Designing a minibinder against a glutaredoxin domain-containing protein from Sar

Target sequence: MLARLASRSLPTARALRMAAPARLFSDTHDDFKPKYHAAASAEPDDVLKLIQSHVSTYPIMLYMKGTPTSPQCGFSRQVVQIMHAQGVSFDSVNVLDHPEIREGVKEFSQWPTIPQLFVNGEFVGGCDIITDMHKSGELEDLLKPFAK

Starting binder: SDEELNKLFRKVQKQLNEASKLLKEHPDKKFQRDFEKMEKWLRPIEKALKNIPNLSPERRRRRRRILRFRMKYAMRKIEDFKRELRRAIRRRRQ

Structure prediction before any mutation:
Amino acid sequence: MLARLASRSLPTARALRMAAPARLFSDTHDDFKPKYHAAASAEPDDVLKLIQSHVSTYPIMLYMKGTPTSPQCGFSRQVVQIMHAQGVSFDSVNVLDHPEIREGVKEFSQWPTIPQLFVNGEFVGGCDIITDMHKSGELEDLLKPFAK
Amino acid sequence: SDEELNKLFRKVQKQLNEASKLLKEHPDKKFQRDFEKMEKWLRPIEKALKNIPNLSPERRRRRRRILRFRMKYAMRKIEDFKRELRRAIRRRRQ
């Protein structure tokens, strides 16, 4: 019996606990650029570069009001519920904590509302589009590579 | 196919042009703002369509699917816009 059999999943402890925790959401984003979290560093071009980096780095990125465990508007809650129903993991940014990102993502996507979903760097849509794609089965097809 | 997507985009653009003409004949600040939002939706779509040949086969398929949905959404919103504008025009003539 190998004592390490149970411990082989130890790397996942960081990943699982952390799918939620510290790098969650922008509060731990001091790693990206401290000035991004200060209002004085919120230049439009720097914000757009940050958003491009996020959507390029994270396969599925949701800009939302609140967090997936505590959505702060009905539209954001609806998209989270749809994403959970799809059985995929995703990353998110709470735009209420970052007004510069809230406005920057609207410029980046040329879409005026929150939430906004990105898949592999591609803007998919907001609540209305995601809901329509979910009902038609197209969202399932789009997310199939990411589902377990 | 890319040709079907390009045909769909031209159809959406035609609908937007019709909405623009109707709005020019009946100016309204609220409708003008909504029209400008719809106009901004199409620019990223056009750029993304033109870049499809530069993508891997799987990414082309994904982009086509997303753009088709975004264009169908835009078409529906442009049609709703024209309907609401025509309704507003009729109310003013009463």
């Amino acid at each position: 019996m190998l004592a390490r059999l149970a411990s082989r999943s130890l790397p996942t402890a960081r990943a699982l606990r952390m799918a939620a925790p510290a790098r969650l959401f922008s509060d731990t984003h001091d790693d990206f650029k401290p000035k991004y979290h200060a209002a004085a560093s919120a230049e439009p071009d720097d914000v757009l570069k940050l958003i491009q980096s996020h959507v390029s780095t994270y396969p599925i990125m949701l800009y939302m009001k609140g967090t997936p465990t505590s959505p702060q508007c009905g539209f954001s809650r609806q998209v989270v519920q749809i994403m959970h129903a799809q059985g995929v993991s995703f990353d998110s940014v709470n735009v209420l904590d970052h007004p510069e990102i809230r406005e920057g993502v609207k410029e980046f996507s040329q879409w005026p509302t929150i939430p906004q979903l990105f898949v592999n760097g591609e803007f998919v849509g907001g609540c209305d589009i995601i809901t329509d794609m979910h009902k038609s089965g197209e969202l399932e097809d789009l997310l199939k590579p990411f589902a377990k | 196919s890319d040709e079907e997507l390009n045909k769909l985009f031209r159809k959406v653009q035609k609908q937007l042009n019709e909405a623009s003409k109707l709005l020019k004949e009946h100016p309204d600040k609220k409708f003008q703002r909504d029209f400008e939002k719809m106009e901004k939706w199409l620019r990223p779509i056009e750029k993304a369509l033109k870049n499809i040949p530069n993508l891997s086969p799987e990414r082309r398929r994904r982009r086509r699917r997303i753009l088709r949905f975004r264009m169908k959404y835009a078409m529906r919103k442009i049609e709703d816009f024209k309907r609401e504008l025509r309704r507003a025009i009729r109310r003013r003539r009463q």

Every structure and effect described here is predicted, and none rests on binding measurements.

The first candidate changes binder alanine 48 to arginine and arginine 70 to glutamine. Ala48, in helix 2, has no lasting target contact, while Arg70, in helix 3, rests on target Phe123. Keep, cut or indifferent?

Result: Keep; predicted binding improves, making this the best design so far. Arg48 forms a salt bridge with target Glu122, and Gln70 hydrogen-bonds to the strand backbone at target Phe123 and Val124. Either edit could be responsible.

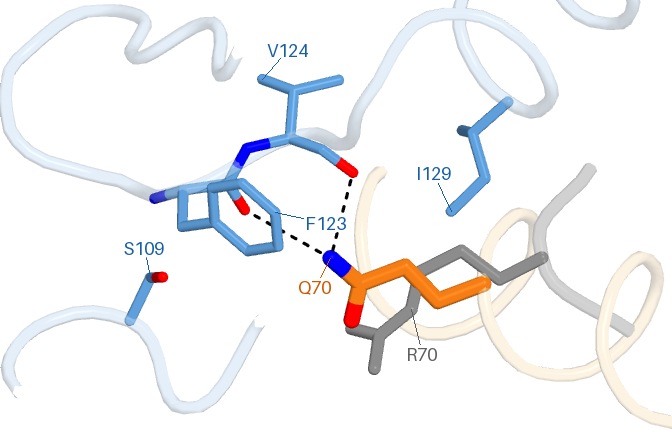
Arginine 70 to glutamine near target Phe123 and Val124, with the old side chain gray, the new one orange and target residues blue. Dashes in these pictures mark polar contacts in a single prediction; the discussion ignores those that don't recur across predictions.

Next come proline 44 to aspartate and arginine 63 to lysine. Pro44 touches target Gln110, and Arg63 pairs with target Glu122. What is the expected outcome?

Result: Probably diminished binding, so both are dropped. Asp44 still touches Gln110, but Lys63 only grazes Glu122, and binder Arg48 loses its bridge there too. The lost charge pairing may be the cost.

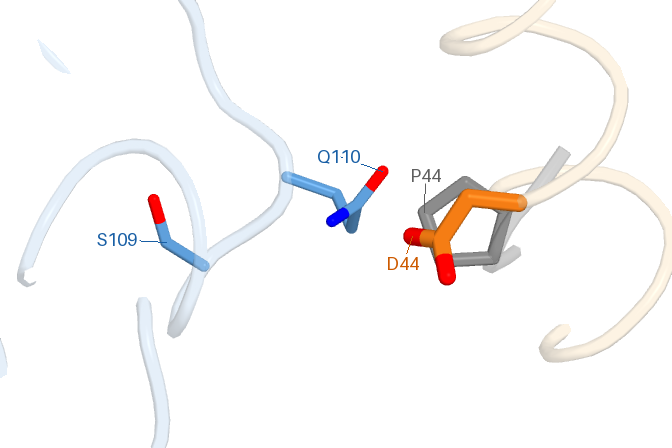
Proline 44 to aspartate near target Ser109 and Gln110.

Do arginine 63 to tyrosine and glutamine 70 to methionine give the target a stronger partner? The old residues bond to target Glu122 and the neighboring backbone, respectively.

Result: No, a far weaker one is predicted, and it is discarded. The binder sits differently, with Tyr63 disengaged and Met70 against target Trp111. Losing these polar anchors plausibly lets it shift.

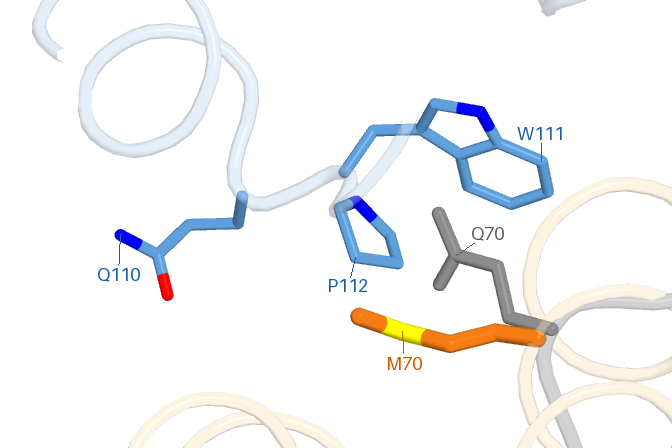
Glutamine 70 to methionine near target Gln110, Trp111 and Pro112, with the designs superimposed.

Binder Lys77, in helix 3, has no consistent target contact. Does lysine 77 to aspartate reduce affinity?

Result: Yes, predicted affinity falls, so lysine stays. Asp77 makes no lasting contact either, yet the binder's placement changes. The contacts do not explain why.

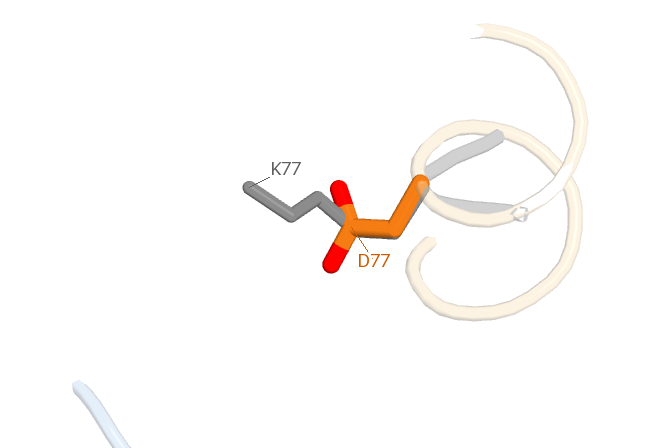
Lysine 77 to aspartate in superimposed designs, with no target residue close enough to draw.

Binder Tyr73 lies against target Asp128 and Ile129, hydrogen-bonding to the former, while Arg76 pairs with target Asp132. What is the call on tyrosine 73 to phenylalanine with arginine 76 to histidine?

Result: Indifferent; predicted binding is about flat, and neither is adopted. Phe73 loses the hydrogen bond but adds target Trp111, and His76 disengages. New contacts from binder Arg65 and Arg68, including the latter's bridge to target Glu138, may compensate.

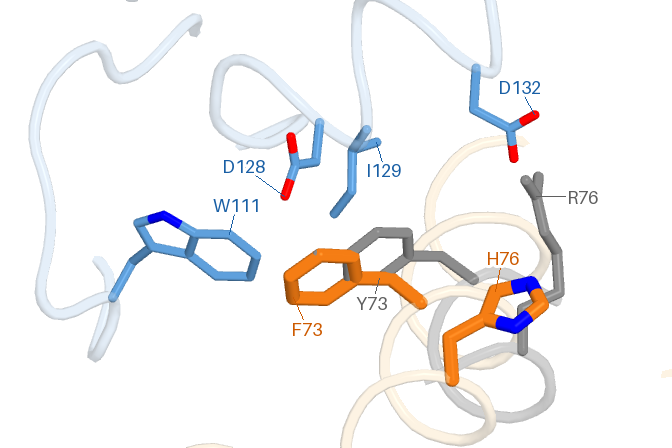
Tyrosine 73 to phenylalanine and arginine 76 to histidine near target Trp111, Asp128, Ile129 and Asp132.

Binder Arg48 bridges to target Glu122, and Arg62 touches target Asn120. What should we expect from arginine 48 to methionine with arginine 62 to threonine?

Result: Probably unchanged binding, so the best design so far stands. Met48 disengages, while Thr62 nestles against target Val119, Asn120 and Glu122. Binder Thr62 and Glu58 both hydrogen-bond to Asn120, perhaps offsetting the lost bridge.

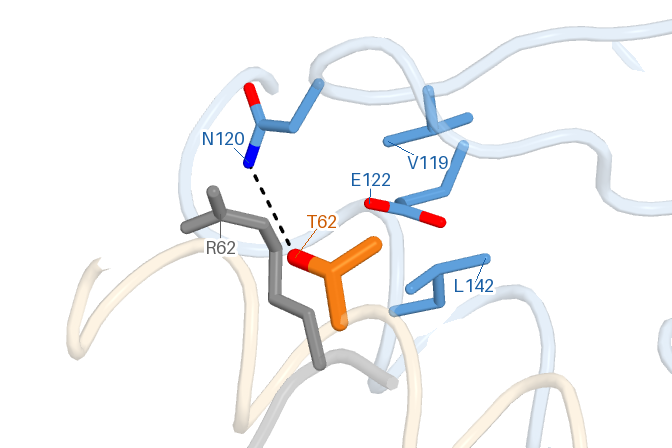
Arginine 62 to threonine near target Val119, Asn120, Glu122 and Leu142.

Do proline 44 to aspartate and tyrosine 73 to arginine make a stronger partner? Pro44 meets target Gln110, and Tyr73 meets target Asp128 and Ile129.

Result: No, a much weaker one is predicted, and both are rejected. No reliable binding arrangement emerges. Arginine may be a poor substitute for a ring against Ile129, but Asp44 could share the blame.

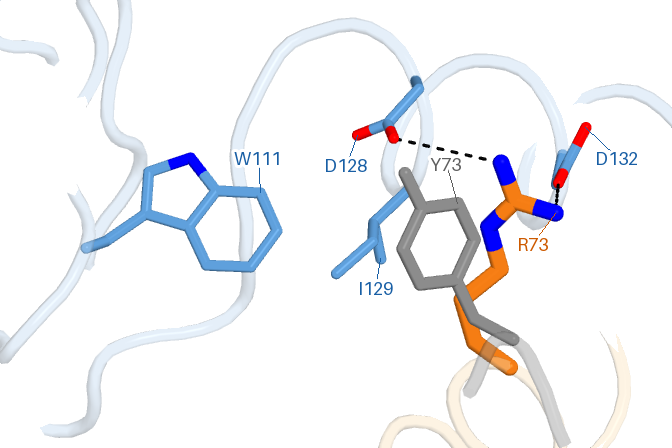
Tyrosine 73 to arginine near target Trp111, Asp128, Ile129 and Asp132.

Does arginine 48 to lysine, at the position that bridges to target Glu122, reduce affinity?

Result: No, predicted affinity rises greatly, and this becomes the best design so far. Lys48 only brushes target Glu122 and Phe123. Elsewhere, binder Lys40 gains a salt bridge to target Glu107 and contact with Gln110, and binder Arg65 reaches target Met133. The benefit may therefore be indirect.

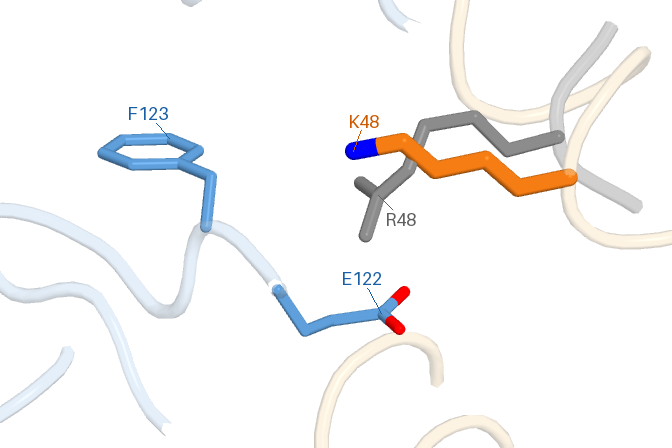
Arginine 48 to lysine near target Glu122 and Phe123.

Binder Lys40, in helix 2, now engages target Glu107 and Gln110. Is lysine 40 to arginine a keep, a cut or indifferent?

Result: Indifferent; predicted binding holds level, and lysine remains. Arg40 touches Gln110 without the Glu107 bridge, suggesting that a nearby positive charge is enough.

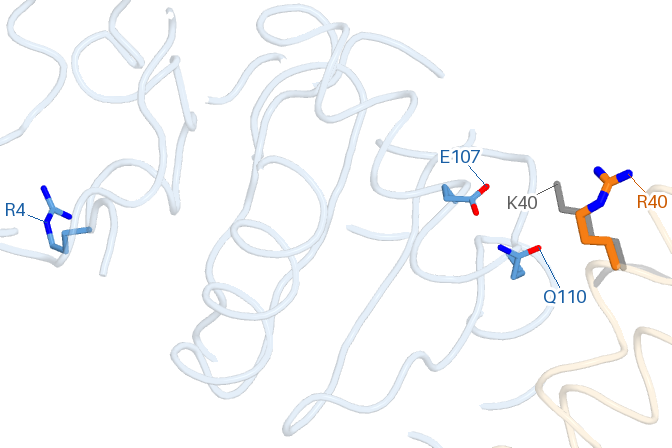
Lysine 40 to arginine near target Arg4, Glu107 and Gln110.

What is the expected outcome of lysine 40 to isoleucine with proline 44 to threonine? Both old residues touch target Gln110, and Lys40 also bridges to target Glu107.

Result: Probably diminished binding, so neither is kept. Thr44 maintains its contact, but Ile40 scarcely reaches Gln110 and cannot pair with Glu107. Binder Arg65 also leaves target Met133 and Glu138 for Asp141, so the cause is uncertain.

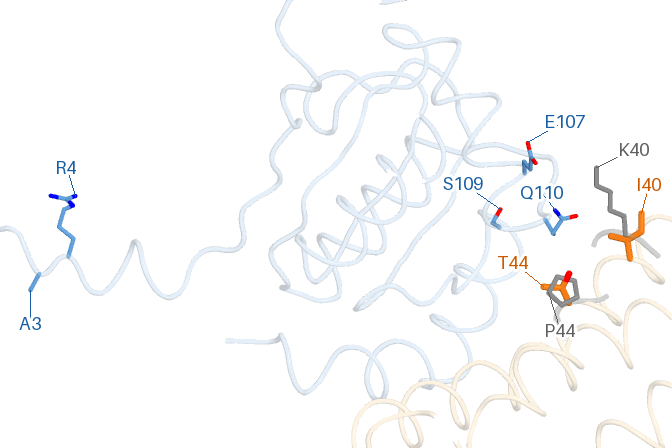
Lysine 40 to isoleucine and proline 44 to threonine near target Glu107, Ser109 and Gln110.

Binder Gln70 bonds to the backbone of target Phe123 and Val124 and leans on target Ile129. Does glutamine 70 to aspartate make a stronger partner?

Result: No, a far weaker one is predicted, so glutamine stays. The binder finds no dependable placement. Aspartate is shorter, charged and unable to donate hydrogen bonds, which probably suits this strand poorly.

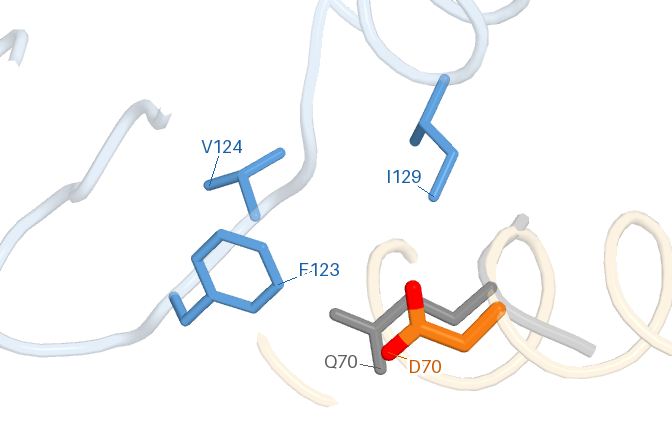
Glutamine 70 to aspartate near target Phe123, Val124 and Ile129, with the designs superimposed.

Does lysine 40 to glutamine, at the position touching target Glu107 and Gln110, reduce affinity?

Result: Yes, predicted affinity decreases, and the edit is dropped. Gln40 hydrogen-bonds to Gln110 but lacks the Glu107 bridge, and binder Arg65 again moves to target Asp141. Since arginine is tolerated here, the missing positive charge is a likely cause.

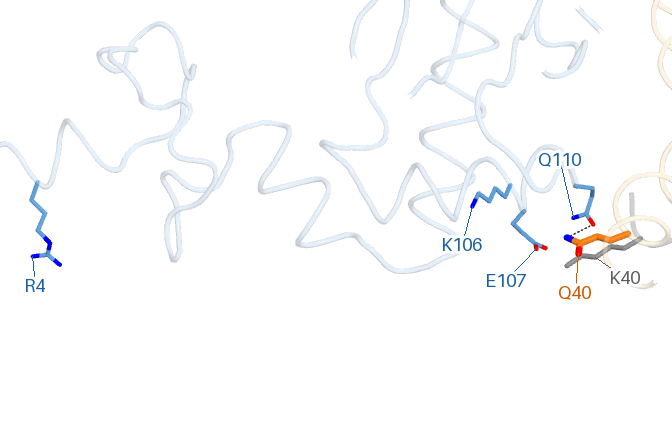
Lysine 40 to glutamine near target Lys106, Glu107 and Gln110.

Binder Ile66 sits against target Glu122, Val124 and Leu142, while Arg76 pairs with target Asp132. Keep, cut or indifferent on isoleucine 66 to leucine with arginine 76 to isoleucine?

Result: Cut; predicted binding worsens sharply, with no trustworthy arrangement of the complex. Leucine's different branching may fit badly, and Ile76 cannot form a salt bridge. The effects cannot be separated.

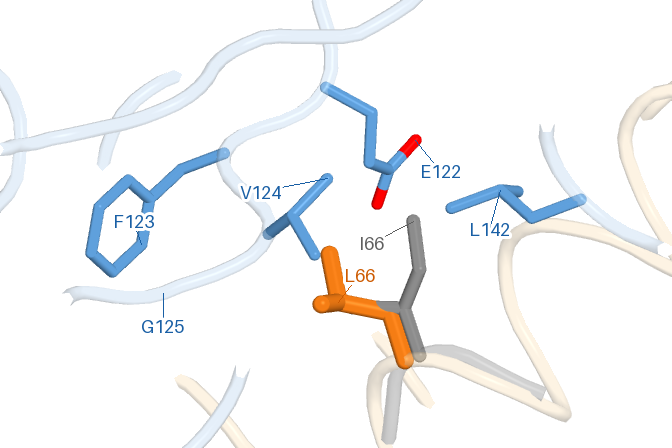
Isoleucine 66 to leucine near target Glu122, Val124 and Leu142, with the designs superimposed.

Binder Tyr73 currently rests on target Trp111, Asp128 and Ile129. What is expected from tyrosine 73 to phenylalanine alone?

Result: Probably diminished binding, so tyrosine is retained. Phe73 trades Trp111 for target Asp132, and binder Arg65 loses target Met133, Glu138 and Asp141. The same edit was part of a neutral pair earlier, so its cost may depend on the surrounding residues.

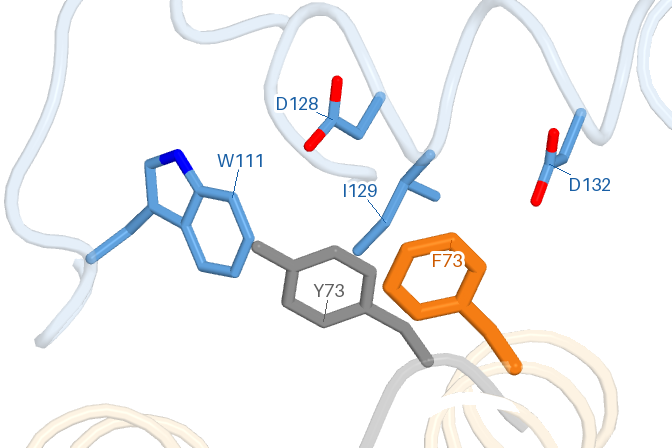
Tyrosine 73 to phenylalanine near target Trp111, Asp128, Ile129 and Asp132.

Do glutamine 70 to arginine and arginine 76 to glutamine yield a stronger partner? Gln70 bonds to the target's strand backbone, and Arg76 to target Asp132.

Result: No, a far weaker one is predicted, and both are discarded. Arg70 touches target Phe123 and Ile129 without the backbone bonds, and Gln76 disengages. Both losses may contribute.

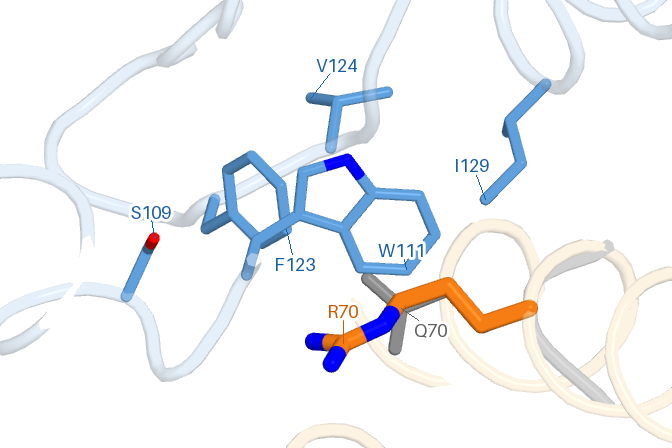
Glutamine 70 to arginine near target Trp111, Phe123, Val124 and Ile129.

Binder Trp41, in helix 2, lies against target Trp111. Does tryptophan 41 to methionine reduce affinity?

Result: No, predicted affinity increases, giving a new best design so far. Met41 touches both Trp111 and target Pro112, although binder Arg62 and Arg65 shed some contacts. A slimmer, flexible side chain may follow this loop more closely.

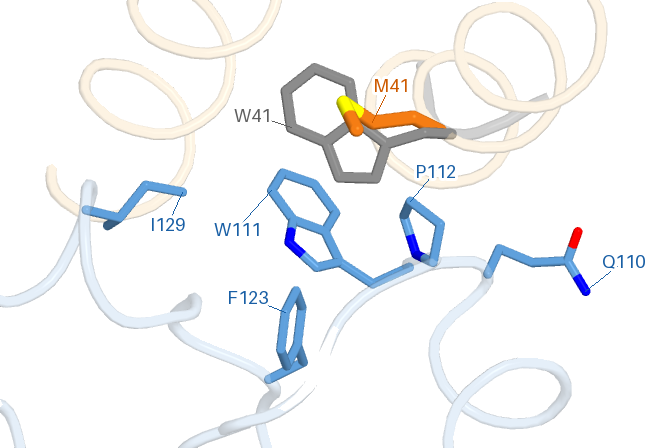
Tryptophan 41 to methionine near target Trp111 and Pro112.

Binder Arg65 touches target Met133 and bridges to Glu138, while binder Phe69 covers target Asp132, Met133 and Glu138. What is the call on arginine 65 to methionine with phenylalanine 69 to tyrosine?

Result: Keep; predicted binding improves, and both are carried forward. Met65 stays against Met133 and Glu138, while Tyr69 adds hydrogen bonds to target Ser136 and Glu138. Binder Arg68 takes over the salt bridge. Either edit may help on this partly nonpolar, partly polar patch.

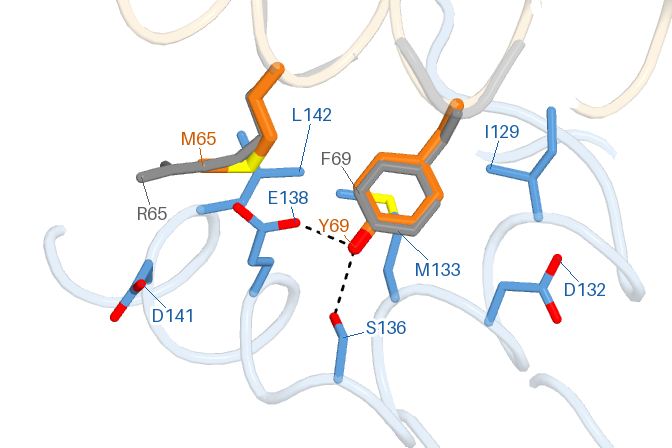
Arginine 65 to methionine and phenylalanine 69 to tyrosine near target Asp132, Met133, Ser136 and Glu138.

That candidate is the best overall, with a confidently modelled interface and far better predicted binding than the start. It carries Met41, Lys48, Met65, Tyr69 and Gln70.

Final binder: SDEELNKLFRKVQKQLNEASKLLKEHPDKKFQRDFEKMEKMLRPIEKKLKNIPNLSPERRRRRRMILRYQMKYAMRKIEDFKRELRRAIRRRRQ

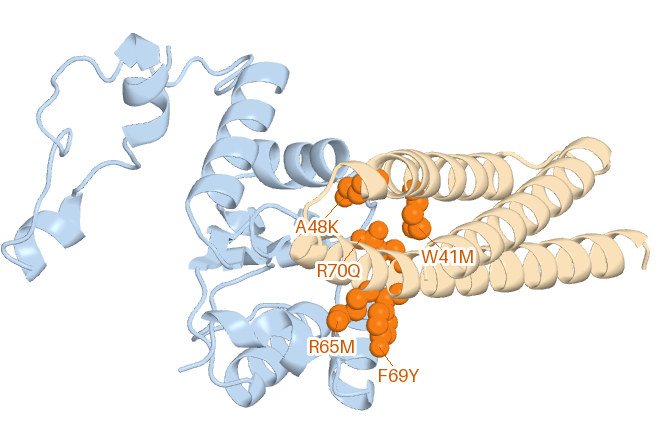
The final complex, with the target pale blue, the binder pale orange and side chains that differ from the start as orange spheres.

The predictions favor a binder whose helix 3 carries most of the interface. They favor glutamine at 70 to bond with the backbone of target Phe123 and Val124, isoleucine at 66 against target Val124, and tyrosine at 73 over target Trp111, Asp128 and Ile129. Methionine at 65 and tyrosine at 69 together suit the patch around target Met133, Ser136 and Glu138. Arginines at 63, 68 and 76 pair with target Glu122, Glu138 and Asp132, respectively.

On helix 2, the predictions favor methionine at 41 against target Trp111 and Pro112, proline at 44 beside target Gln110, and lysine over arginine at 48. They also prefer a positive charge at 40, although neither 40 nor 48 is among the final design's steady contacts.

They disfavor aspartate at 70 or 77, glutamine at 40 and phenylalanine alone at 73. Replacing Pro44, Arg63 or Ile66 also looks risky, though those edits were tried only alongside others.